# Nanobody variants against a (2Fe-2S) ferredoxin domain-containing protein

Target, a (2Fe-2S) ferredoxin domain-containing protein from Eubacteriales: MKFSVCVGSACHVKGSYNVLLTLRQLVEEYSLHDQVEVAQMFCDGECVEGVKVRIDDQEIVSLTGAGTRDFFFEKCGHLIEQQ

Starting nanobody, numbered sequentially along the chain: QVKLEESGGGLVQAGGSLRLSCAASGSTSGLYLMGWFRQAPGKEREFVADIYLRIGRAYYADSVKGRFTIYRDNYKNTVYLQMNSLKPEDTAVYYCNAYDPETDEEYWGQGTQVTVSS

All structures and outcomes here are computer predictions, untested by experiment.

## Asp104→Val + Glu105→Asp

Q: In the starting design, our current lead, neither of these CDR3 residues keeps steady contact with the target. After the swaps, is the binder predicted to bind more or less avidly?

A: Far less avidly, it seems. No reliable pose emerges, and the old contacts don't explain why. The starting design stays.

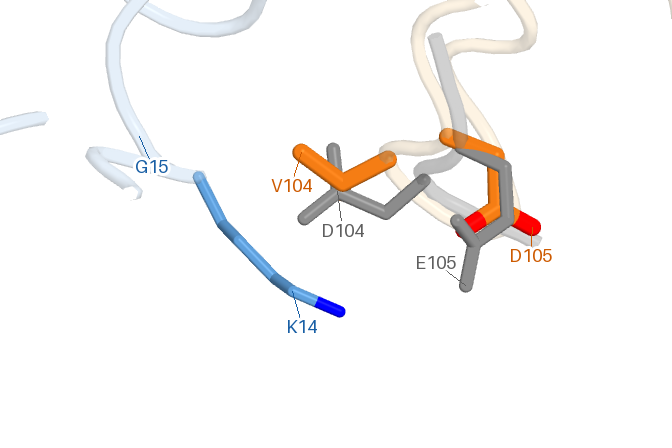
Asp104→Val + Glu105→Asp overlaid on the earlier pose near target Lys14 and Gly15, with old side chains gray, new ones orange and target residues blue. Throughout, dashed lines are the polar contacts of just the one model drawn; a bond that most other predictions lack is treated as absent in the text.

## Tyr32→Val + Glu106→Val

Q: Tyr32 in CDR1 rests on target Leu21, while Glu106 in CDR3 lies against target Tyr17 and hydrogen-bonds to it. Tell me if these swaps compromise predicted binding.

A: They don't; they strengthen it, and this variant becomes the current lead. Val32 loses steady contact, while Val106 nestles against target His12 and Tyr17. A nonpolar side chain may suit those rings better than a carboxylate, though either swap could be responsible.

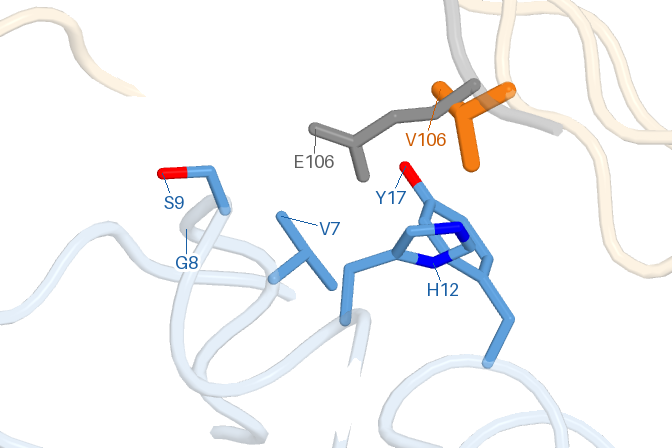
Glu106→Val beside target Val7, His12 and Tyr17.

## Tyr59→Gln + Asp104→Gln

Q: Tyr59 in CDR2 lies against target Arg24, and in the current lead the backbone of Asp104 hydrogen-bonds to target His12. In which direction do these swaps push predicted binding?

A: Downward, so neither is kept. Gln59 hydrogen-bonds to Arg24, and the backbone of Gln104 switches to target Asn18. The binder shifts, its framework Phe37 trading target Val7 and Gln40 for Tyr17 and Leu20. The new hydrogen bonds apparently don't repay the lost fit.

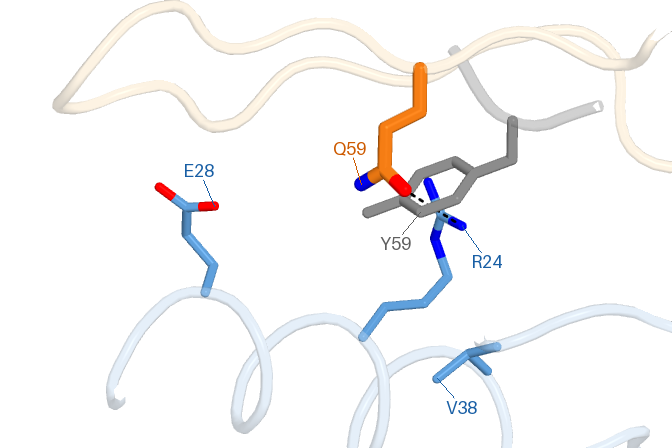
Tyr59→Gln near target Arg24, Glu28 and Val38.

## Tyr59→Arg + Tyr99→Gln

Q: Tyr59 leans on target Arg24, and Tyr99 in CDR3 covers target Tyr17 and Leu21. Is modelled binding better after these swaps, or not?

A: Not. It's much worse, with no dependable pose. Arg59 would put positive charge beside Arg24, and Gln99 would strip a ring from a hydrophobic patch. Either could hurt.

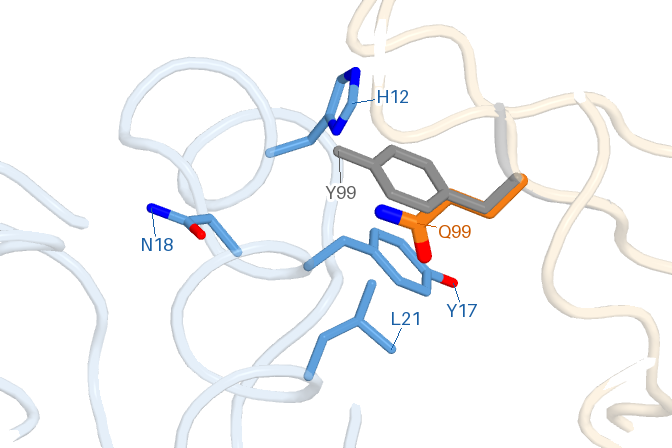
Tyr99→Gln overlaid on the earlier pose near target His12, Tyr17, Asn18 and Leu21.

## Leu33→Tyr + Ile55→Asn + Val106→Asn

Q: Leu33 in CDR1 and Val106 both touch target Tyr17, Val106 also meets target His12, and Ile55 in CDR2 has no regular partner. Assuming this variant were built, would it be expected to beat the current lead?

A: Probably not; it would fall far short. The model cannot place it with confidence. Disturbing the nonpolar contacts around Tyr17 is a plausible cause.

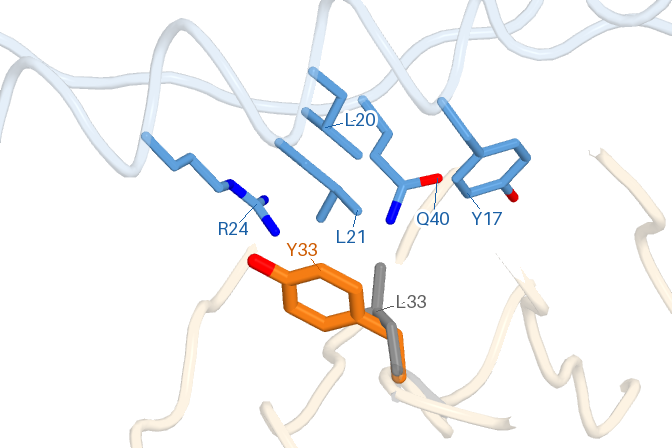
Leu33→Tyr overlaid on the earlier pose near target Tyr17, Leu20, Leu21, Arg24 and Gln40.

## Asp50→Glu + Tyr59→Gln + Asn97→Gly

Q: Asp50 in CDR2 forms a salt bridge with target Arg24 and a hydrogen bond with target Gln40. Tyr59 also touches Arg24, and Asn97 in CDR3 hydrogen-bonds to target Tyr17. After these swaps, is predicted binding more or less avid?

A: Much less avid, it seems, and the pose is uncertain. An earlier variant with Gln59 still docked, so suspicion falls on the other swaps. Glutamate keeps the charge but may be too long for this spot.

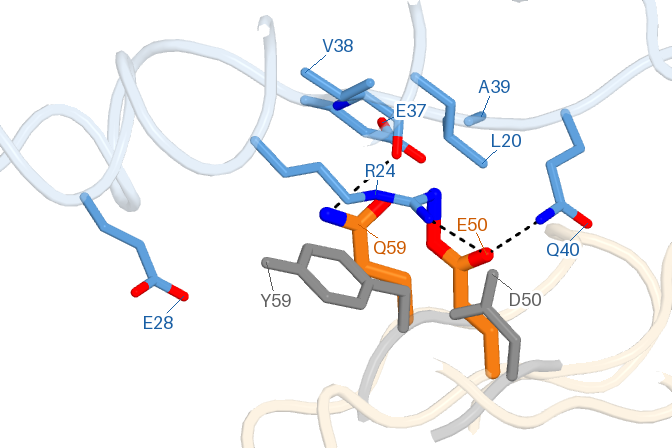
Asp50→Glu + Tyr59→Gln near target Arg24, Val38 and Gln40.

## Tyr52→Arg + Tyr59→Phe + Val106→Met

Q: Tyr52 in CDR2 sits on target Leu21 and Arg24, Tyr59 on Arg24, and Val106 on target His12 and Tyr17. Tell me if these swaps compromise modelled binding.

A: No, binding looks intact, though no better, so the current lead stays. Arg52 only grazes Leu21, while Phe59 and Met106 keep their predecessors' contacts. This suggests that position 59 can spare its hydroxyl and position 52 its ring.

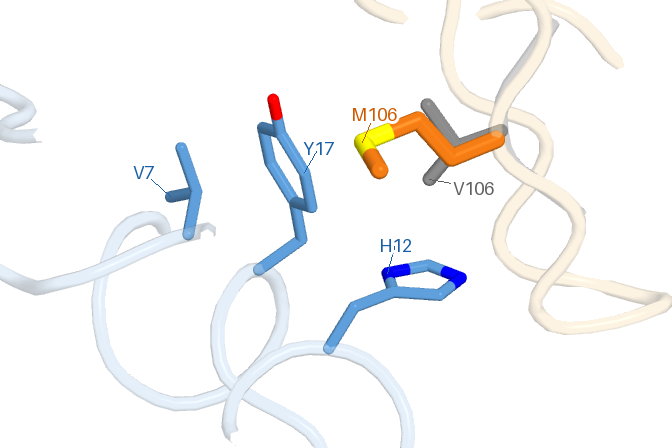
Val106→Met beside target Val7, His12 and Tyr17.

## Asp50→Ser + Tyr52→Glu + Asn97→Tyr

Q: Asp50 bonds to target Arg24 and Gln40, Tyr52 touches target Leu21 and Arg24, and Asn97 hydrogen-bonds to target Tyr17. Which way do these swaps push predicted binding?

A: Sharply downward, leaving no trustworthy pose. Serine cannot form the salt bridge, and an acid at 52 apparently doesn't rescue the variant. The bulk of Tyr97 may add to the trouble.

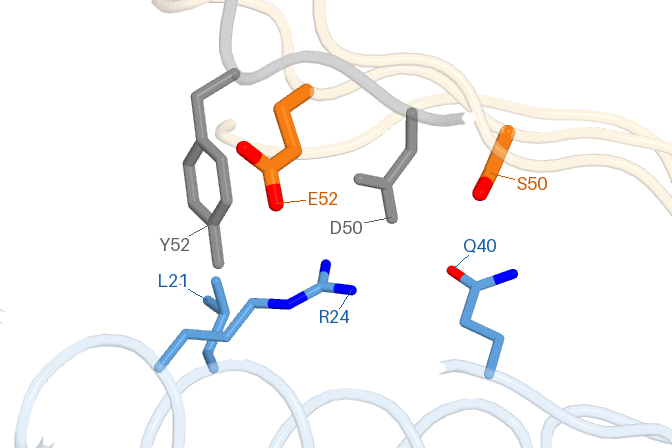
Tyr52→Glu + Asp50→Ser near target Leu21, Arg24 and Gln40.

## Ile55→Thr + Glu102→Asp + Thr103→Ala

Q: Ile55 in CDR2, and Glu102 and Thr103 in CDR3, make no lasting contact with the target. Is predicted binding better after these swaps, or not?

A: Not better; about unchanged, and the swaps are dropped. The new residues stay clear of the target too, which probably explains the small effect.

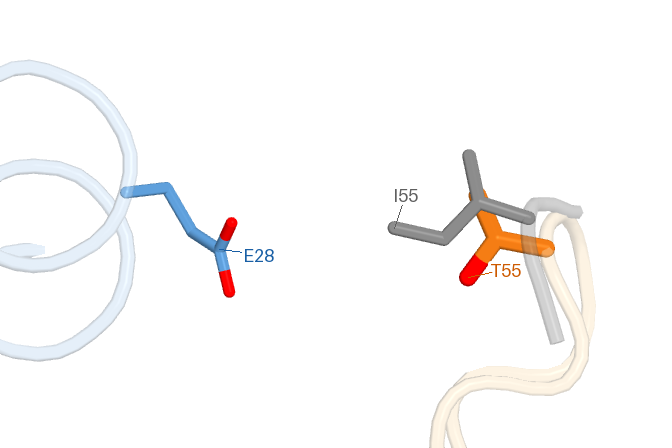
Ile55→Thr near target Glu28.

## Asp50→Glu + Tyr52→Arg + Asp104→Phe

Q: Asp50 pairs with target Arg24 and Gln40, Tyr52 rests on target Leu21 and Arg24, and Asp104's backbone bonds to target His12. If built, would this variant be expected to outbind the current lead?

A: Probably not; it would trail badly, with no convincing pose. Arg52 was tolerated in other company, which points toward Glu50 or Phe104. Although Asp104 bonds through its backbone, its side chain may help shape the loop.

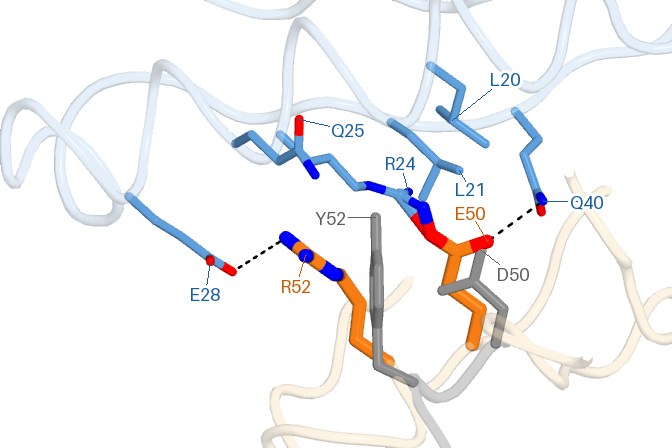
Asp50→Glu + Tyr52→Arg near target Leu21, Arg24, Glu28 and Gln40.

## Leu33→Glu + Asp50→Gly + Tyr99→Asn

Q: Leu33 and Tyr99 flank target Tyr17, Tyr99 also reaches target Leu21, and Asp50 holds target Arg24 and Gln40. After these swaps, does the modelled binder bind more or less avidly?

A: Far less avidly, it seems. The model finds no clear docking, perhaps because the salt bridge and the hydrophobic cover on the target's helix go together.

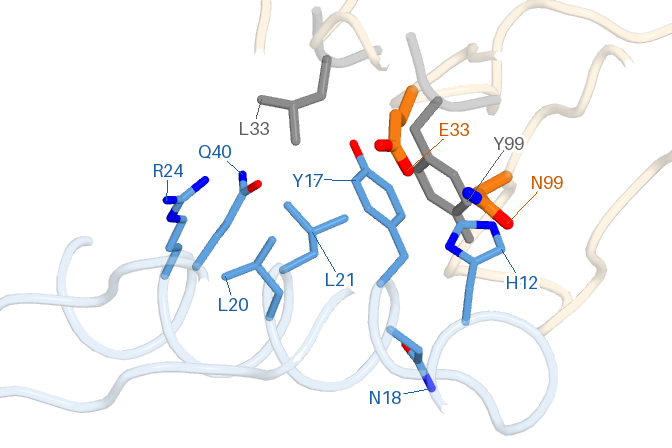
Leu33→Glu + Tyr99→Asn near target Tyr17, Leu21, Arg24 and Gln40.

## Asp50→Tyr + Tyr59→His

Q: Both old residues meet target Arg24, Asp50 by charge and Tyr59 by packing, and Asp50 also bonds to target Gln40. Tell me if these swaps compromise predicted binding.

A: Yes, severely, and no pose is credible. Tyr50 would replace a small counter-charge with a bulky neutral ring, and His59 offers Arg24 a smaller, more polar surface. Their effects can't be separated.

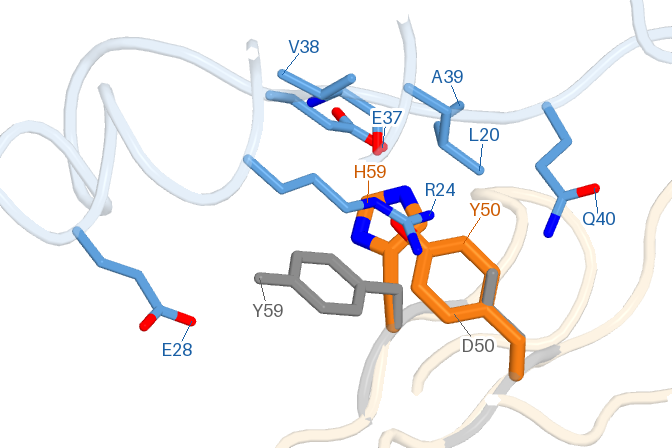
Asp50→Tyr + Tyr59→His overlaid on the earlier pose near target Arg24, Val38 and Gln40.

## Tyr59→Pro + Asn97→Arg + Asp104→Ala

Q: Tyr59 lies along target Arg24, Asn97 bonds to target Tyr17, and Asp104's backbone bonds to target His12. In which direction do these swaps push modelled binding?

A: Steeply downward, with the pose unresolved. Proline removes the aromatic ring and may distort the binder's backbone, while Arg97 could crowd Tyr17. No single swap can be blamed.

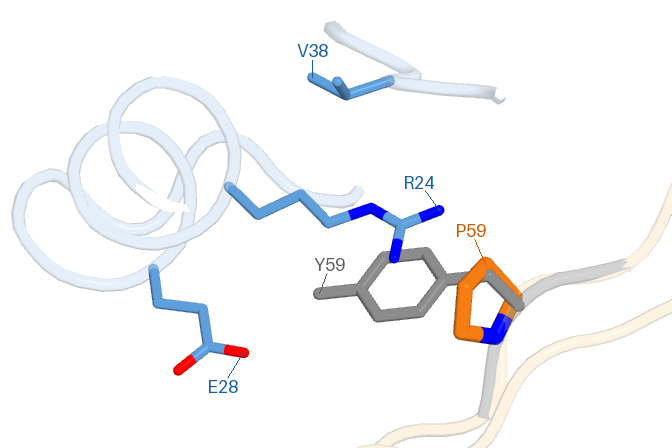
Tyr59→Pro overlaid on the earlier pose near target Arg24, Glu28 and Val38.

## Tyr52→Phe + Asn97→Trp + Tyr99→Trp

Q: Tyr52 touches target Leu21 and Arg24, Asn97 hydrogen-bonds to target Tyr17, and Tyr99 spans Tyr17 and Leu21. Is predicted binding better with these swaps, or not?

A: Not. It's worse. Phe52 meets target Leu21 and Gln25, Trp97 meets Tyr17 and Gln40, and Trp99 adds Asn18 to its predecessor's partners. But the binder's Leu33 loses Tyr17 and its Phe37 loses Gln40, so the larger rings seem to displace their neighbours.

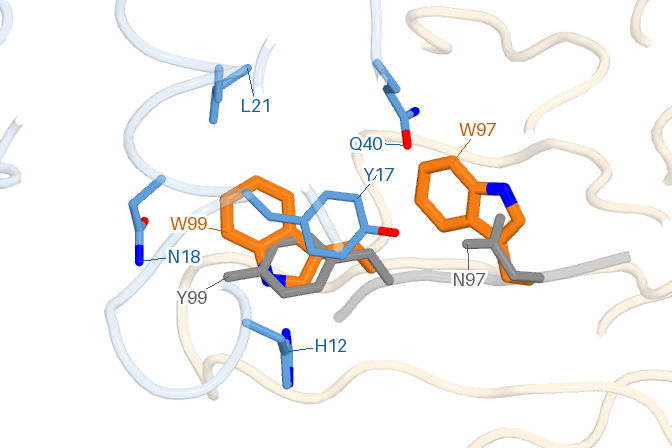
Tyr99→Trp + Asn97→Trp near target Tyr17, Asn18, Leu21 and Gln40.

## Tyr52→Asp + Pro101→Gly + Val106→Gln

Q: Tyr52 lies on target Leu21 and Arg24, Pro101 in CDR3 has no steady partner, and Val106 touches target His12 and Tyr17. Assuming this variant were built, would it be expected to beat the current lead?

A: Most likely, yes, and it takes over as the current lead. Gln106 lies against Tyr17 and hydrogen-bonds both to it and to the backbone of target Val7. Asp52 and Gly101 make no stable contact. The binder's Ile55 now touches target Glu28, while its Asn97 loses the bond to Tyr17. Glutamine's reach and neutral amide may explain the gain, but no variant isolates that swap.

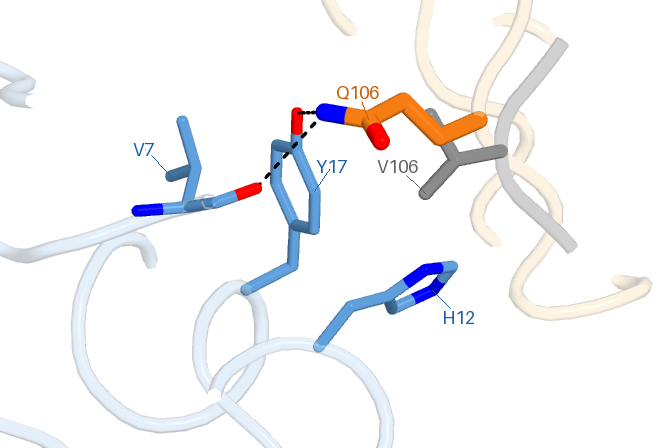
Val106→Gln beside target Val7, His12 and Tyr17.

## Leu33→Trp + Asp50→Trp

Q: Leu33 sits against target Tyr17, and Asp50 engages target Arg24 and Gln40. After these swaps, is the binder predicted to bind more or less avidly?

A: Much less avidly, it seems, with no well-defined pose. The tryptophans probably overfill this part of the interface, and the salt bridge from position 50 is no longer possible.

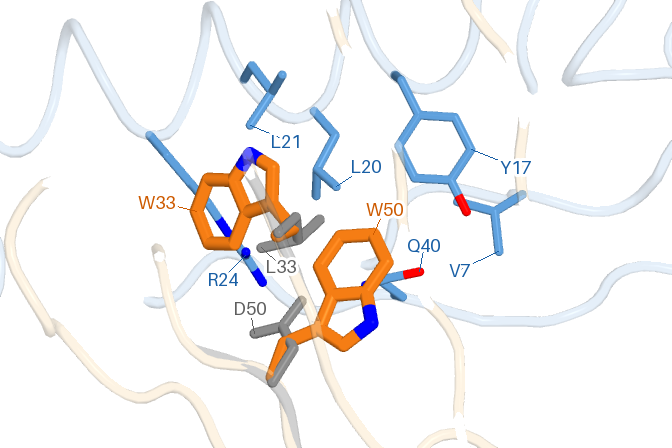
Asp50→Trp + Leu33→Trp overlaid on the earlier pose near target Tyr17, Leu20, Arg24 and Gln40.

## Leu33→Asp + Gln106→Asn

Q: Both old residues touch target Tyr17, and Gln106 hydrogen-bonds to it and to the backbone of target Val7. Tell me if these swaps compromise predicted binding.

A: Yes, binding is compromised, and the current lead stays. Asp33 leaves Tyr17 for a salt bridge with target Arg24 and a hydrogen bond with target Gln40. The shorter Asn106 keeps Tyr17 but loses Val7, and framework Phe47 loses target Ala39. Asp33 courts the same partners as Asp50, which may add too little to offset those losses.

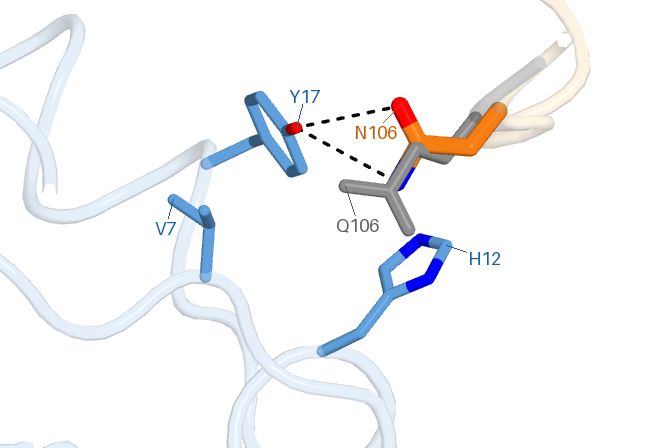
Gln106→Asn beside target Val7, His12 and Tyr17.

## What this target wants from a binder

The best design overall carries Tyr32→Val + Tyr52→Asp + Pro101→Gly + Glu106→Gln. It is predicted to bind far better than the start, with moderate confidence in the interface.

Final sequence: QVKLEESGGGLVQAGGSLRLSCAASGSTSGLVLMGWFRQAPGKEREFVADIDLRIGRAYYADSVKGRFTIYRDNYKNTVYLQMNSLKPEDTAVYYCNAYDGETDEQYWGQGTQVTVSS

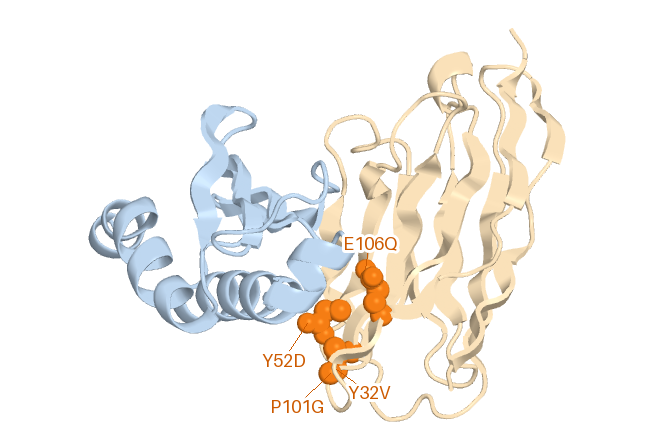
The final complex, with the target pale blue, the binder pale orange and side chains that differ from the start as orange spheres.

Because the swaps came in groups, these preferences are inferences. Around target Arg24, the predictions favor a short acid at binder position 50, which also bonds to target Gln40, and tyrosine or phenylalanine at 59. Every variant that replaced Asp50 fared far worse, even with glutamate.

Around target Tyr17 and Leu21, they favor keeping Leu33 and Tyr99. Position 106 accepts valine or methionine, but the best design uses glutamine, which reaches the target's Val7 backbone. Every variant replacing Asp104, whose backbone bonds to target His12, or the small polar Asn97 lost ground.

Other contacts were never varied. The binder's Phe37, Arg45, Phe47 and Trp108 together cover target Val7, Ala39, Gln40 and Phe42. Its Arg57, Asp62 and Lys65 form salt bridges with target Glu28, Lys2 and Glu37, respectively.

Binder positions 32, 52, 55 and 101 to 103 look more forgiving. The predictions argue against bulky rings at 33, 50 or 97, asparagine at 106, and trading established packing for extra polar contacts.